The nanobody covers a mostly helical face of the target, the MarR transcription repressor from Faecalicoccus. One helical stretch supplies E41, Y44, S45 and K46; another supplies E103, L106, L110, I113 and E114. The surface is therefore mixed: a greasy strip around L106 and L110, the aromatic ring of Y44, and charged residues of both signs around them. The structures and the binding outcomes described here all came from computation; none was measured. Residues are numbered sequentially along each chain, not by an antibody scheme.

Target sequence: MENRNAKILIGLSRNVHALHRQTAQLLLKHHITLSQFGVLEVLYSKGDLRIGEVQDKILSSTGTMPTILKNLERRQYIQKMVDPQDKRATKLHLLDKGKDLVEKVLPENLKQIEQYCSHLSEDEKEELIHLLKKLGGK

Starting nanobody, the first parent: QVQLQESGGGLVQPGGSLRLSCAASGSITKSDIVGWYRQAPGKQREPVAISKPGGSINYAEPVKGRFTISRDNAQNKVYLQMNSLKPEDTAVYYCWLFRYFLGEESWGQGTQVTVSS

Co-folded model of the target and the binder:
Amino acid sequence: MENRNAKILIGLSRNVHALHRQTAQLLLKHHITLSQFGVLEVLYSKGDLRIGEVQDKILSSTGTMPTILKNLERRQYIQKMVDPQDKRATKLHLLDKGKDLVEKVLPENLKQIEQYCSHLSEDEKEELIHLLKKLGGK
Amino acid sequence: QVQLQESGGGLVQPGGSLRLSCAASGSITKSDIVGWYRQAPGKQREPVAISKPGGSINYAEPVKGRFTISRDNAQNKVYLQMNSLKPEDTAVYYCWLFRYFLGEESWGQGTQVTVSS
Repeated sequence: MENRNAKILIGLSRNVHALHRQTAQLLLKHHITLSQFGVLEVLYSKGDLRIGEVQDKILSSTGTMPTILKNLERRQYIQKMVDPQDKRATKLHLLDKGKDLVEKVLPENLKQIEQYCSHLSEDEKEELIHLLKKLGGK
Repeated sequence: QVQLQESGGGLVQPGGSLRLSCAASGSITKSDIVGWYRQAPGKQREPVAISKPGGSINYAEPVKGRFTISRDNAQNKVYLQMNSLKPEDTAVYYCWLFRYFLGEESWGQGTQVTVSS
């Protein structure tokens, strides 16, 4: 019976999509998309980064980075600056407005994820984490 | 990845107090989940106190009312004030940080706390 592999794929996909919809709905209150928020969060967590470094780290991004950055810059969430170690490269810097948004949203997002996972006992969460690591080739 | 270093462990009599300190090599942000775990001889590592974004704190039942976690983001430090210590609190205590959106977990090397007469 090989339908278990397909059930795993479907289960992962449904849960990722459900979590993404939930987060996107939270972000609507702040007039921001998942991809835009992903840029802000990475800069918040890692500090100033080159555009390519941000693109590599965001999980929900598509190939629309110039559009995302233009929107965030226009709204005063980020600014572009010359990389002091390589003047041919552009670094992104999180402005105070962007920092404040991240700090406002993250507790709400964490609470939503805790509620999403609330059907599982602590032992079940540990087993799921173990199985997900194993699935990824660990 | 943030490096963590604990200090403040030692030998203390029952009923005594200790204050553990954890220094981070980089910034601790409001979005980080930070906490303390402990591992007693022959037991699994267990959470003791977890401080979450937004100010929510979870304590393990055996330490509620006796232990207090706090953090000083400006100094990149996390603290565990341990009061009314009991022999069953004897363990290696580990500082822990989870950078939520990056999925990055950091552990300290641990500090020994021994509570005995």

### Trial 1: K30S, S31T and Y100H

This mutant combined K30S and S31T in the first binding loop (CDR1) with Y100H in the third (CDR3), and it was predicted to bind more weakly than the parent. In the parent, K30 formed a salt bridge with target E103, and its backbone hydrogen-bonded to Y44. S31 touched Y44 and L106, while Y100 lay against L110 and I113. The mutant's binding position could not be modelled reliably, so its new contacts are unknown. Losing the positive charge opposite E103 may have contributed, but the three mutations cannot be separated. The starting design remained the parent.

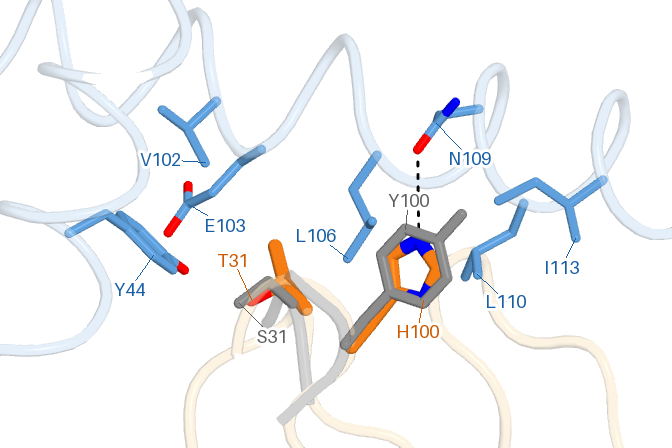
Close-up of S31T and Y100H, with the old side chains in gray, the new ones in orange and target residues including Y44, L106 and L110 in blue. These views use one predicted model apiece and draw its polar contacts as dashes; only those that persist from model to model count as bonds in the text.

### Trial 2: F101W

F101W, in CDR3, sent computed binding up by a large margin. F101 had rested against F37, E41 and L106 of the target. W101 kept all three and added T23 and L34. Nearby, the side chain of Y100 gained hydrogen bonds to the backbone of L106 and L110, although L102 lost its contact with S45 and R99 came near the like-charged K46. The likely reason is size: tryptophan offers a larger aromatic surface to this largely greasy pocket. The mutant became the new parent.

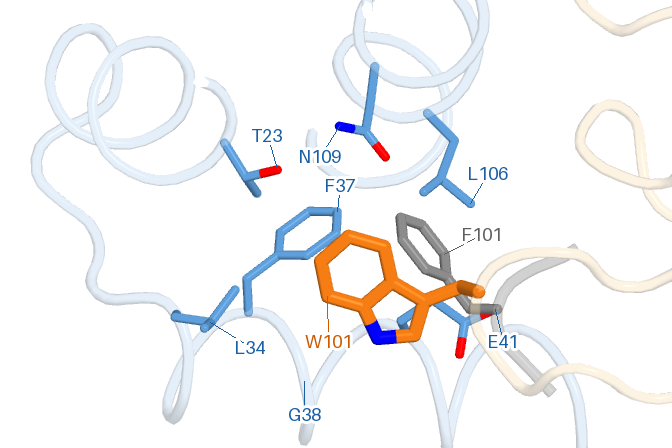
Close-up of F101W beside target residues T23, L34, F37, E41 and L106.

### Trial 3: R99Y, Y100K and L102H

With three CDR3 mutations together, R99Y, Y100K and L102H, computed binding went down sharply. In the parent, the R99 side chain hydrogen-bonded to the backbone of S45. Y100 touched L106, N109, L110 and I113 and also hydrogen-bonded to N109, while L102 leaned on E41. No trustworthy placement emerged for the mutant. Replacing an aromatic ring with a charged lysine beside L106 and L110 is a plausible cause, though the other two mutations may share the blame. The parent was unchanged.

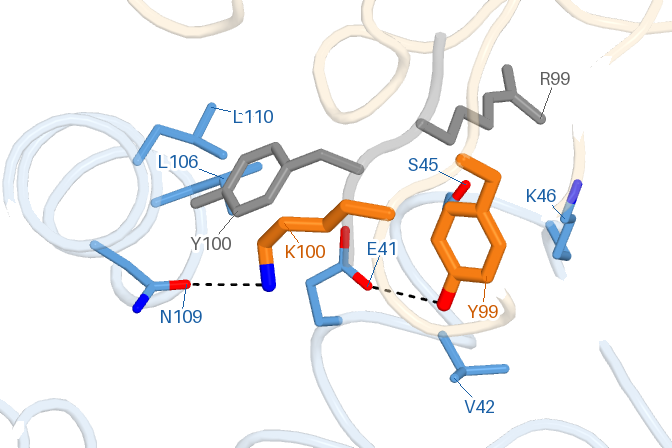
Close-up of R99Y and Y100K, with target residues including S45, K46, L106 and L110.

### Trial 4: G103K

G103K, a single CDR3 mutation, was predicted to be severely harmful. G103 made no lasting contact with the target, so no direct interaction was there to lose, and the mutant's position could not be modelled with confidence. Contacts therefore do not explain the result. One possibility is that the loop needs glycine's small size and flexibility, which lysine lacks. The F101W design stayed as the parent.

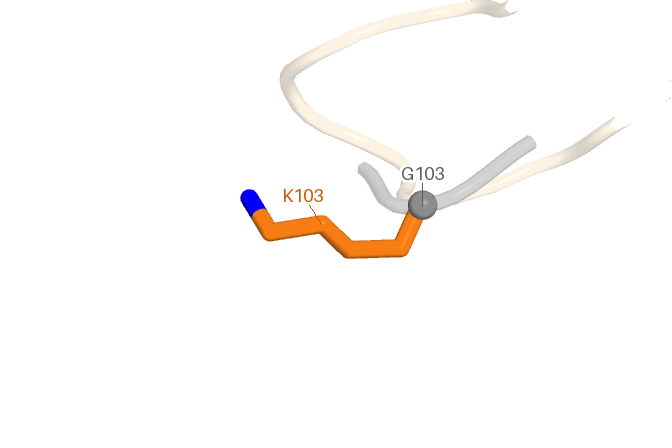
Close-up of G103K, where no target residue is near enough to be drawn.

### Trial 5: T29L

The T29L mutant, altered in CDR1, was predicted to bind more tightly, a clear gain. T29 had touched Y44 of the target; L29 touched both Y44 and S45. The backbone of neighboring S31 also gained a hydrogen bond to Y44, whereas R99 moved away from S45 and K46. Leucine's larger nonpolar side chain probably covers more of Y44 than threonine can. T29L was carried forward alongside F101W.

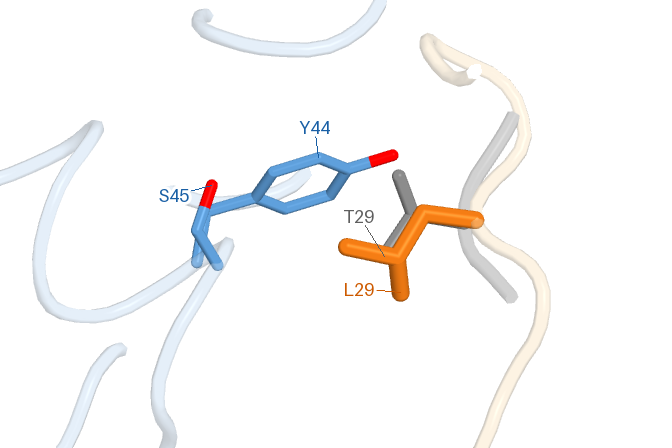
Close-up of T29L beside target residues Y44 and S45.

### Trial 6: I33L

I33L, also in CDR1, was predicted to be harmless, leaving computed binding essentially level. Both I33 and L33 rested on L110 of the target, and the only listed loss was a contact between K52 and E114. Isoleucine and leucine are similar in size and equally greasy, which probably explains the small effect. With no gain to keep, the parent retained I33.

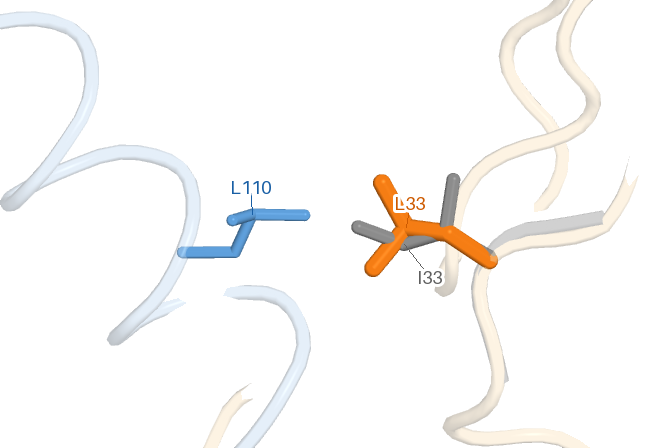
Close-up of I33L beside target residue L110.

### Trial 7: G103K in the newer parent

Here G103K was made again, this time in the parent carrying L29 and W101. Computed binding fell steeply once more. Neither G103 nor K103 held a steady contact with the target, but the surroundings shifted: I33 lost L110, K52 lost E114, and P53 exchanged P107 for L106. W101 gained V102 and L102 gained S45, evidently without compensating. The bulkier lysine may disturb the loop rather than clash with any one target residue. The parent kept G103.

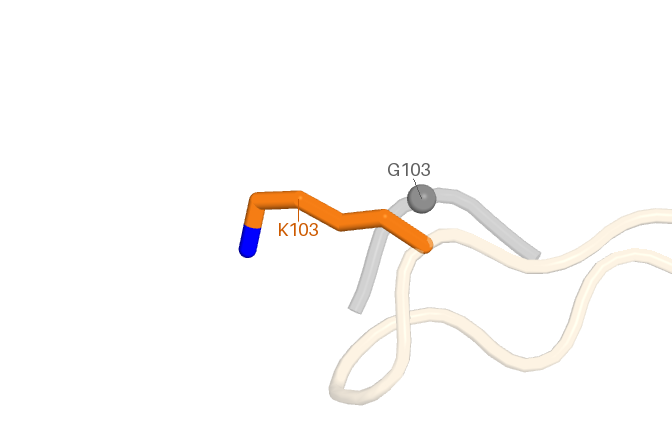
Close-up of G103K in the parent with L29 and W101, where no target residue is near enough to be drawn.

### Trial 8: L29T, S31I and G103K

L29T, S31I and G103K together made a mutant predicted to bind far more weakly. T29 kept Y44 but gave up S45. I31 touched E41, Y44, V102, E103 and L106, a broader set than S31 had reached, and K103 made only a fleeting contact with L59. Meanwhile, the side-chain hydrogen bonds from R99 to the S45 backbone and from Y100 to the L106 and L110 backbones disappeared. G103K is the likeliest culprit, since it had been harmful alone in this same parent. The parent did not change.

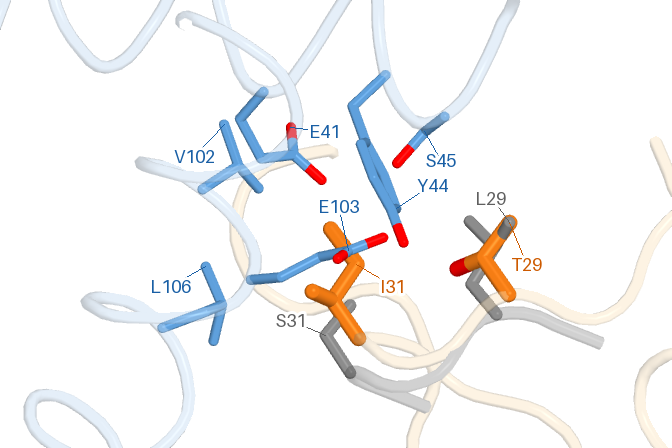
Close-up of L29T and S31I, with target residues including Y44, S45, V102, E103 and L106.

### Trial 9: L29T, S31I and F98L

Computed binding went up clearly when L29T and S31I were joined by F98L in CDR3. T29 again touched only Y44, while I31 reached Y44, V102, E103 and L106. Neither F98 nor L98 held a steady contact with the target. W101 gained a side-chain hydrogen bond to S45, although the backbone hydrogen bonds from K30 and S31 to Y44 were lost. Isoleucine's greasy bulk plausibly suits the surface around L106, but the gain belongs to the trio, not to any proven single mutation. This mutant became the parent.

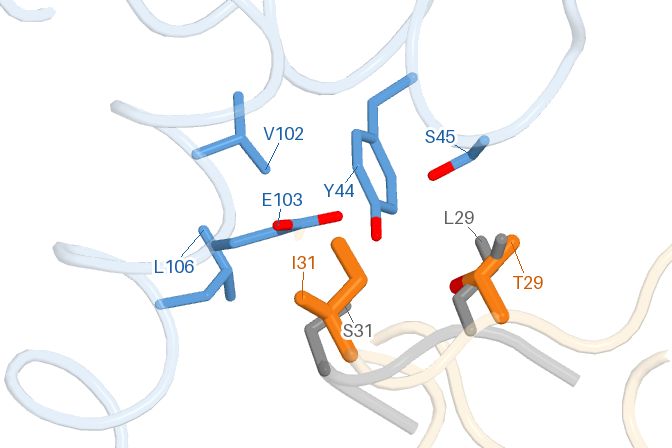
Close-up of L29T and S31I beside target residues Y44, S45, V102, E103 and L106.

### Trial 10: T29Y, I31G and L102Y

The combination of T29Y, I31G and L102Y was predicted to be strongly harmful. Y29 still touched Y44. G31 kept only a backbone hydrogen bond to Y44, losing I31's contacts with V102, E103 and L106. Y102 gained much, touching E41, V42, K57 and I58 where L102 had touched V42 alone, yet K30 lost its salt bridge with E103. Glycine has no side chain to cover the greasy surface that I31 had occupied, which may account for part of the fall. The parent stood.

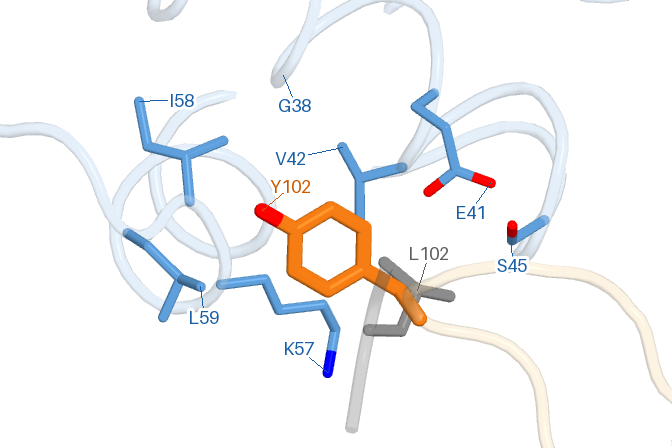
Close-up of L102Y, with target residues including E41, V42, K57 and I58.

### Trial 11: I31V, K52S and Y100R

Mutating one residue in each binding loop, I31V, K52S and Y100R, caused a large drop in computed binding. K52, in CDR2, had touched L110 and formed a salt bridge with E114. Y100 had lain along L106, N109, L110 and I113, with side-chain hydrogen bonds to N109 and the L110 backbone. The mutant could not be placed reliably. Serine cannot replace lysine's charge opposite E114, one likely cost among several that cannot be untangled. The parent was retained.

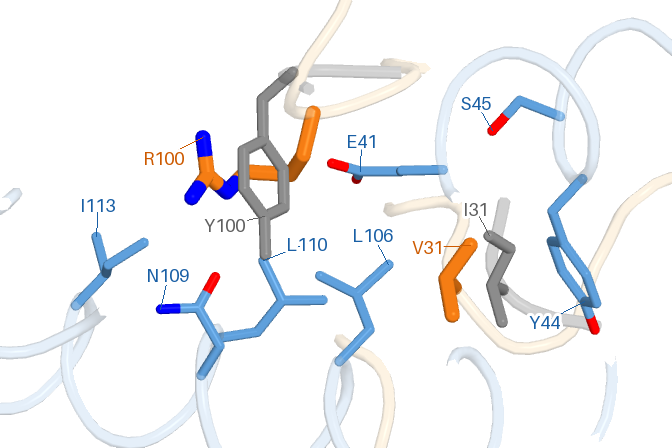
Close-up of I31V and Y100R, with target residues including Y44, L106, N109 and L110.

### Trial 12: K30W

Alone in CDR1, K30W was predicted to weaken binding greatly. W30 still touched E103 of the target, but the salt bridge that K30 had made there was gone. Tryptophan carries no positive charge to pair with the acid, and that probably matters more than its extra size. K30 stayed in the parent.

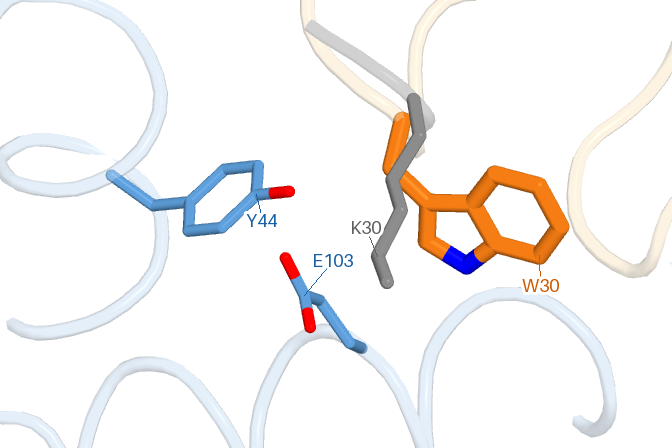
Close-up of K30W beside target residues Y44 and E103.

### Trial 13: L102R

L102R was predicted to bind more weakly, a plain loss though not among the largest. On paper, R102 gained contacts: it touched E41, V42 and S45, formed a salt bridge with E41 and hydrogen-bonded to the backbone of K57. Elsewhere, I31 lost E103, R99 lost S45 and Y100 lost L106. Those losses may have outweighed the local gains, but the contacts do not settle the matter. L102 was kept.

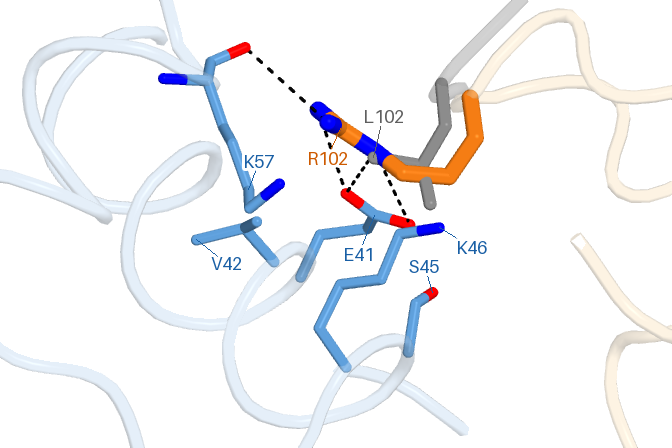
Close-up of L102R beside target residues E41, V42, S45, K46 and K57.

### Trial 14: R99Y

For R99Y, tested by itself, computed binding dropped sharply. R99 had touched S45 while sitting close to the like-charged K46, so removing its charge might have been expected to relieve some repulsion. Any such relief was evidently not enough. The mutant had no dependable modelled position, and the old contacts do not explain why arginine was so strongly favored. The parent still carried R99.

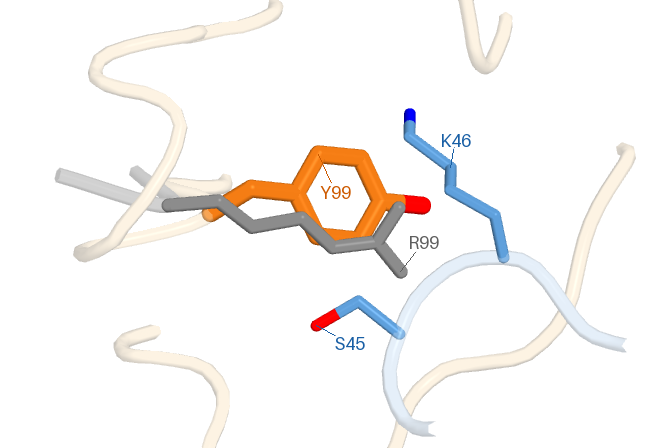
Close-up of R99Y beside target residues S45 and K46.

### Trial 15: K30R, R99F and L102W

The mutant with K30R, R99F and L102W was also predicted to bind much more weakly. The parent's K30 paired with E103, R99 touched S45, and L102 touched V42; the mutant's replacements could not be placed with confidence. K30R preserves the positive charge, so the loss of arginine at 99 is a more likely contributor, in line with R99Y alone. The separate effects of K30R and L102W remain unknown. The parent was left as it was.

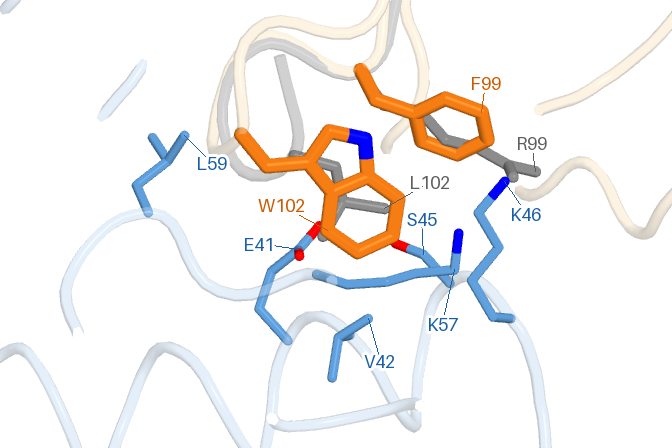
Close-up of R99F and L102W, with target residues including E41, V42, S45 and K46.

### Final design

The best design overall was the parent from trial 9, which differs from the start by S31I, F98L and F101W. It is predicted to bind far more tightly than the starting nanobody, and its modelled interface is confident.

Final sequence: QVQLQESGGGLVQPGGSLRLSCAASGSITKIDIVGWYRQAPGKQREPVAISKPGGSINYAEPVKGRFTISRDNAQNKVYLQMNSLKPEDTAVYYCWLLRYWLGEESWGQGTQVTVSS

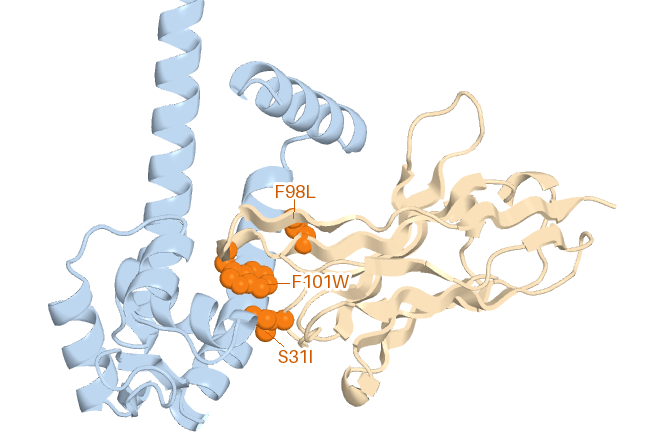
The whole final complex, with the target in pale blue, the nanobody in pale orange and the side chains changed from the start as orange spheres.

### What this target wants from a binder

The predictions favor a large aromatic side chain at 101, where tryptophan fills the pocket around F37, E41 and L106; this is the clearest single gain. At 100 they favor tyrosine, which combines ring contacts along L106 and L110 with hydrogen bonds. Histidine, lysine and arginine there all appeared in weaker mutants, though never alone.

Charge matters at the edges. Lysine at 30 suits E103, and losing its charge to tryptophan was costly. Lysine at 52 pairs with E114, and E104 pairs with K46, but K52 was changed only in a group and E104 never. Arginine is favored at 99 despite its closeness to K46, for reasons the contacts leave open.

Position 31 appears to suit a greasy, branched side chain such as isoleucine, though that evidence comes from combinations. Position 29 is tolerant: leucine helped in one parent, yet threonine returned in the best design. At 33, isoleucine and leucine serve equally well against L110. Leucine at 102 is preferable to arginine, even though arginine makes more contacts. Finally, G103 should be left alone: lysine there was harmful in every parent tried, a reminder that a residue without target contacts can still be essential.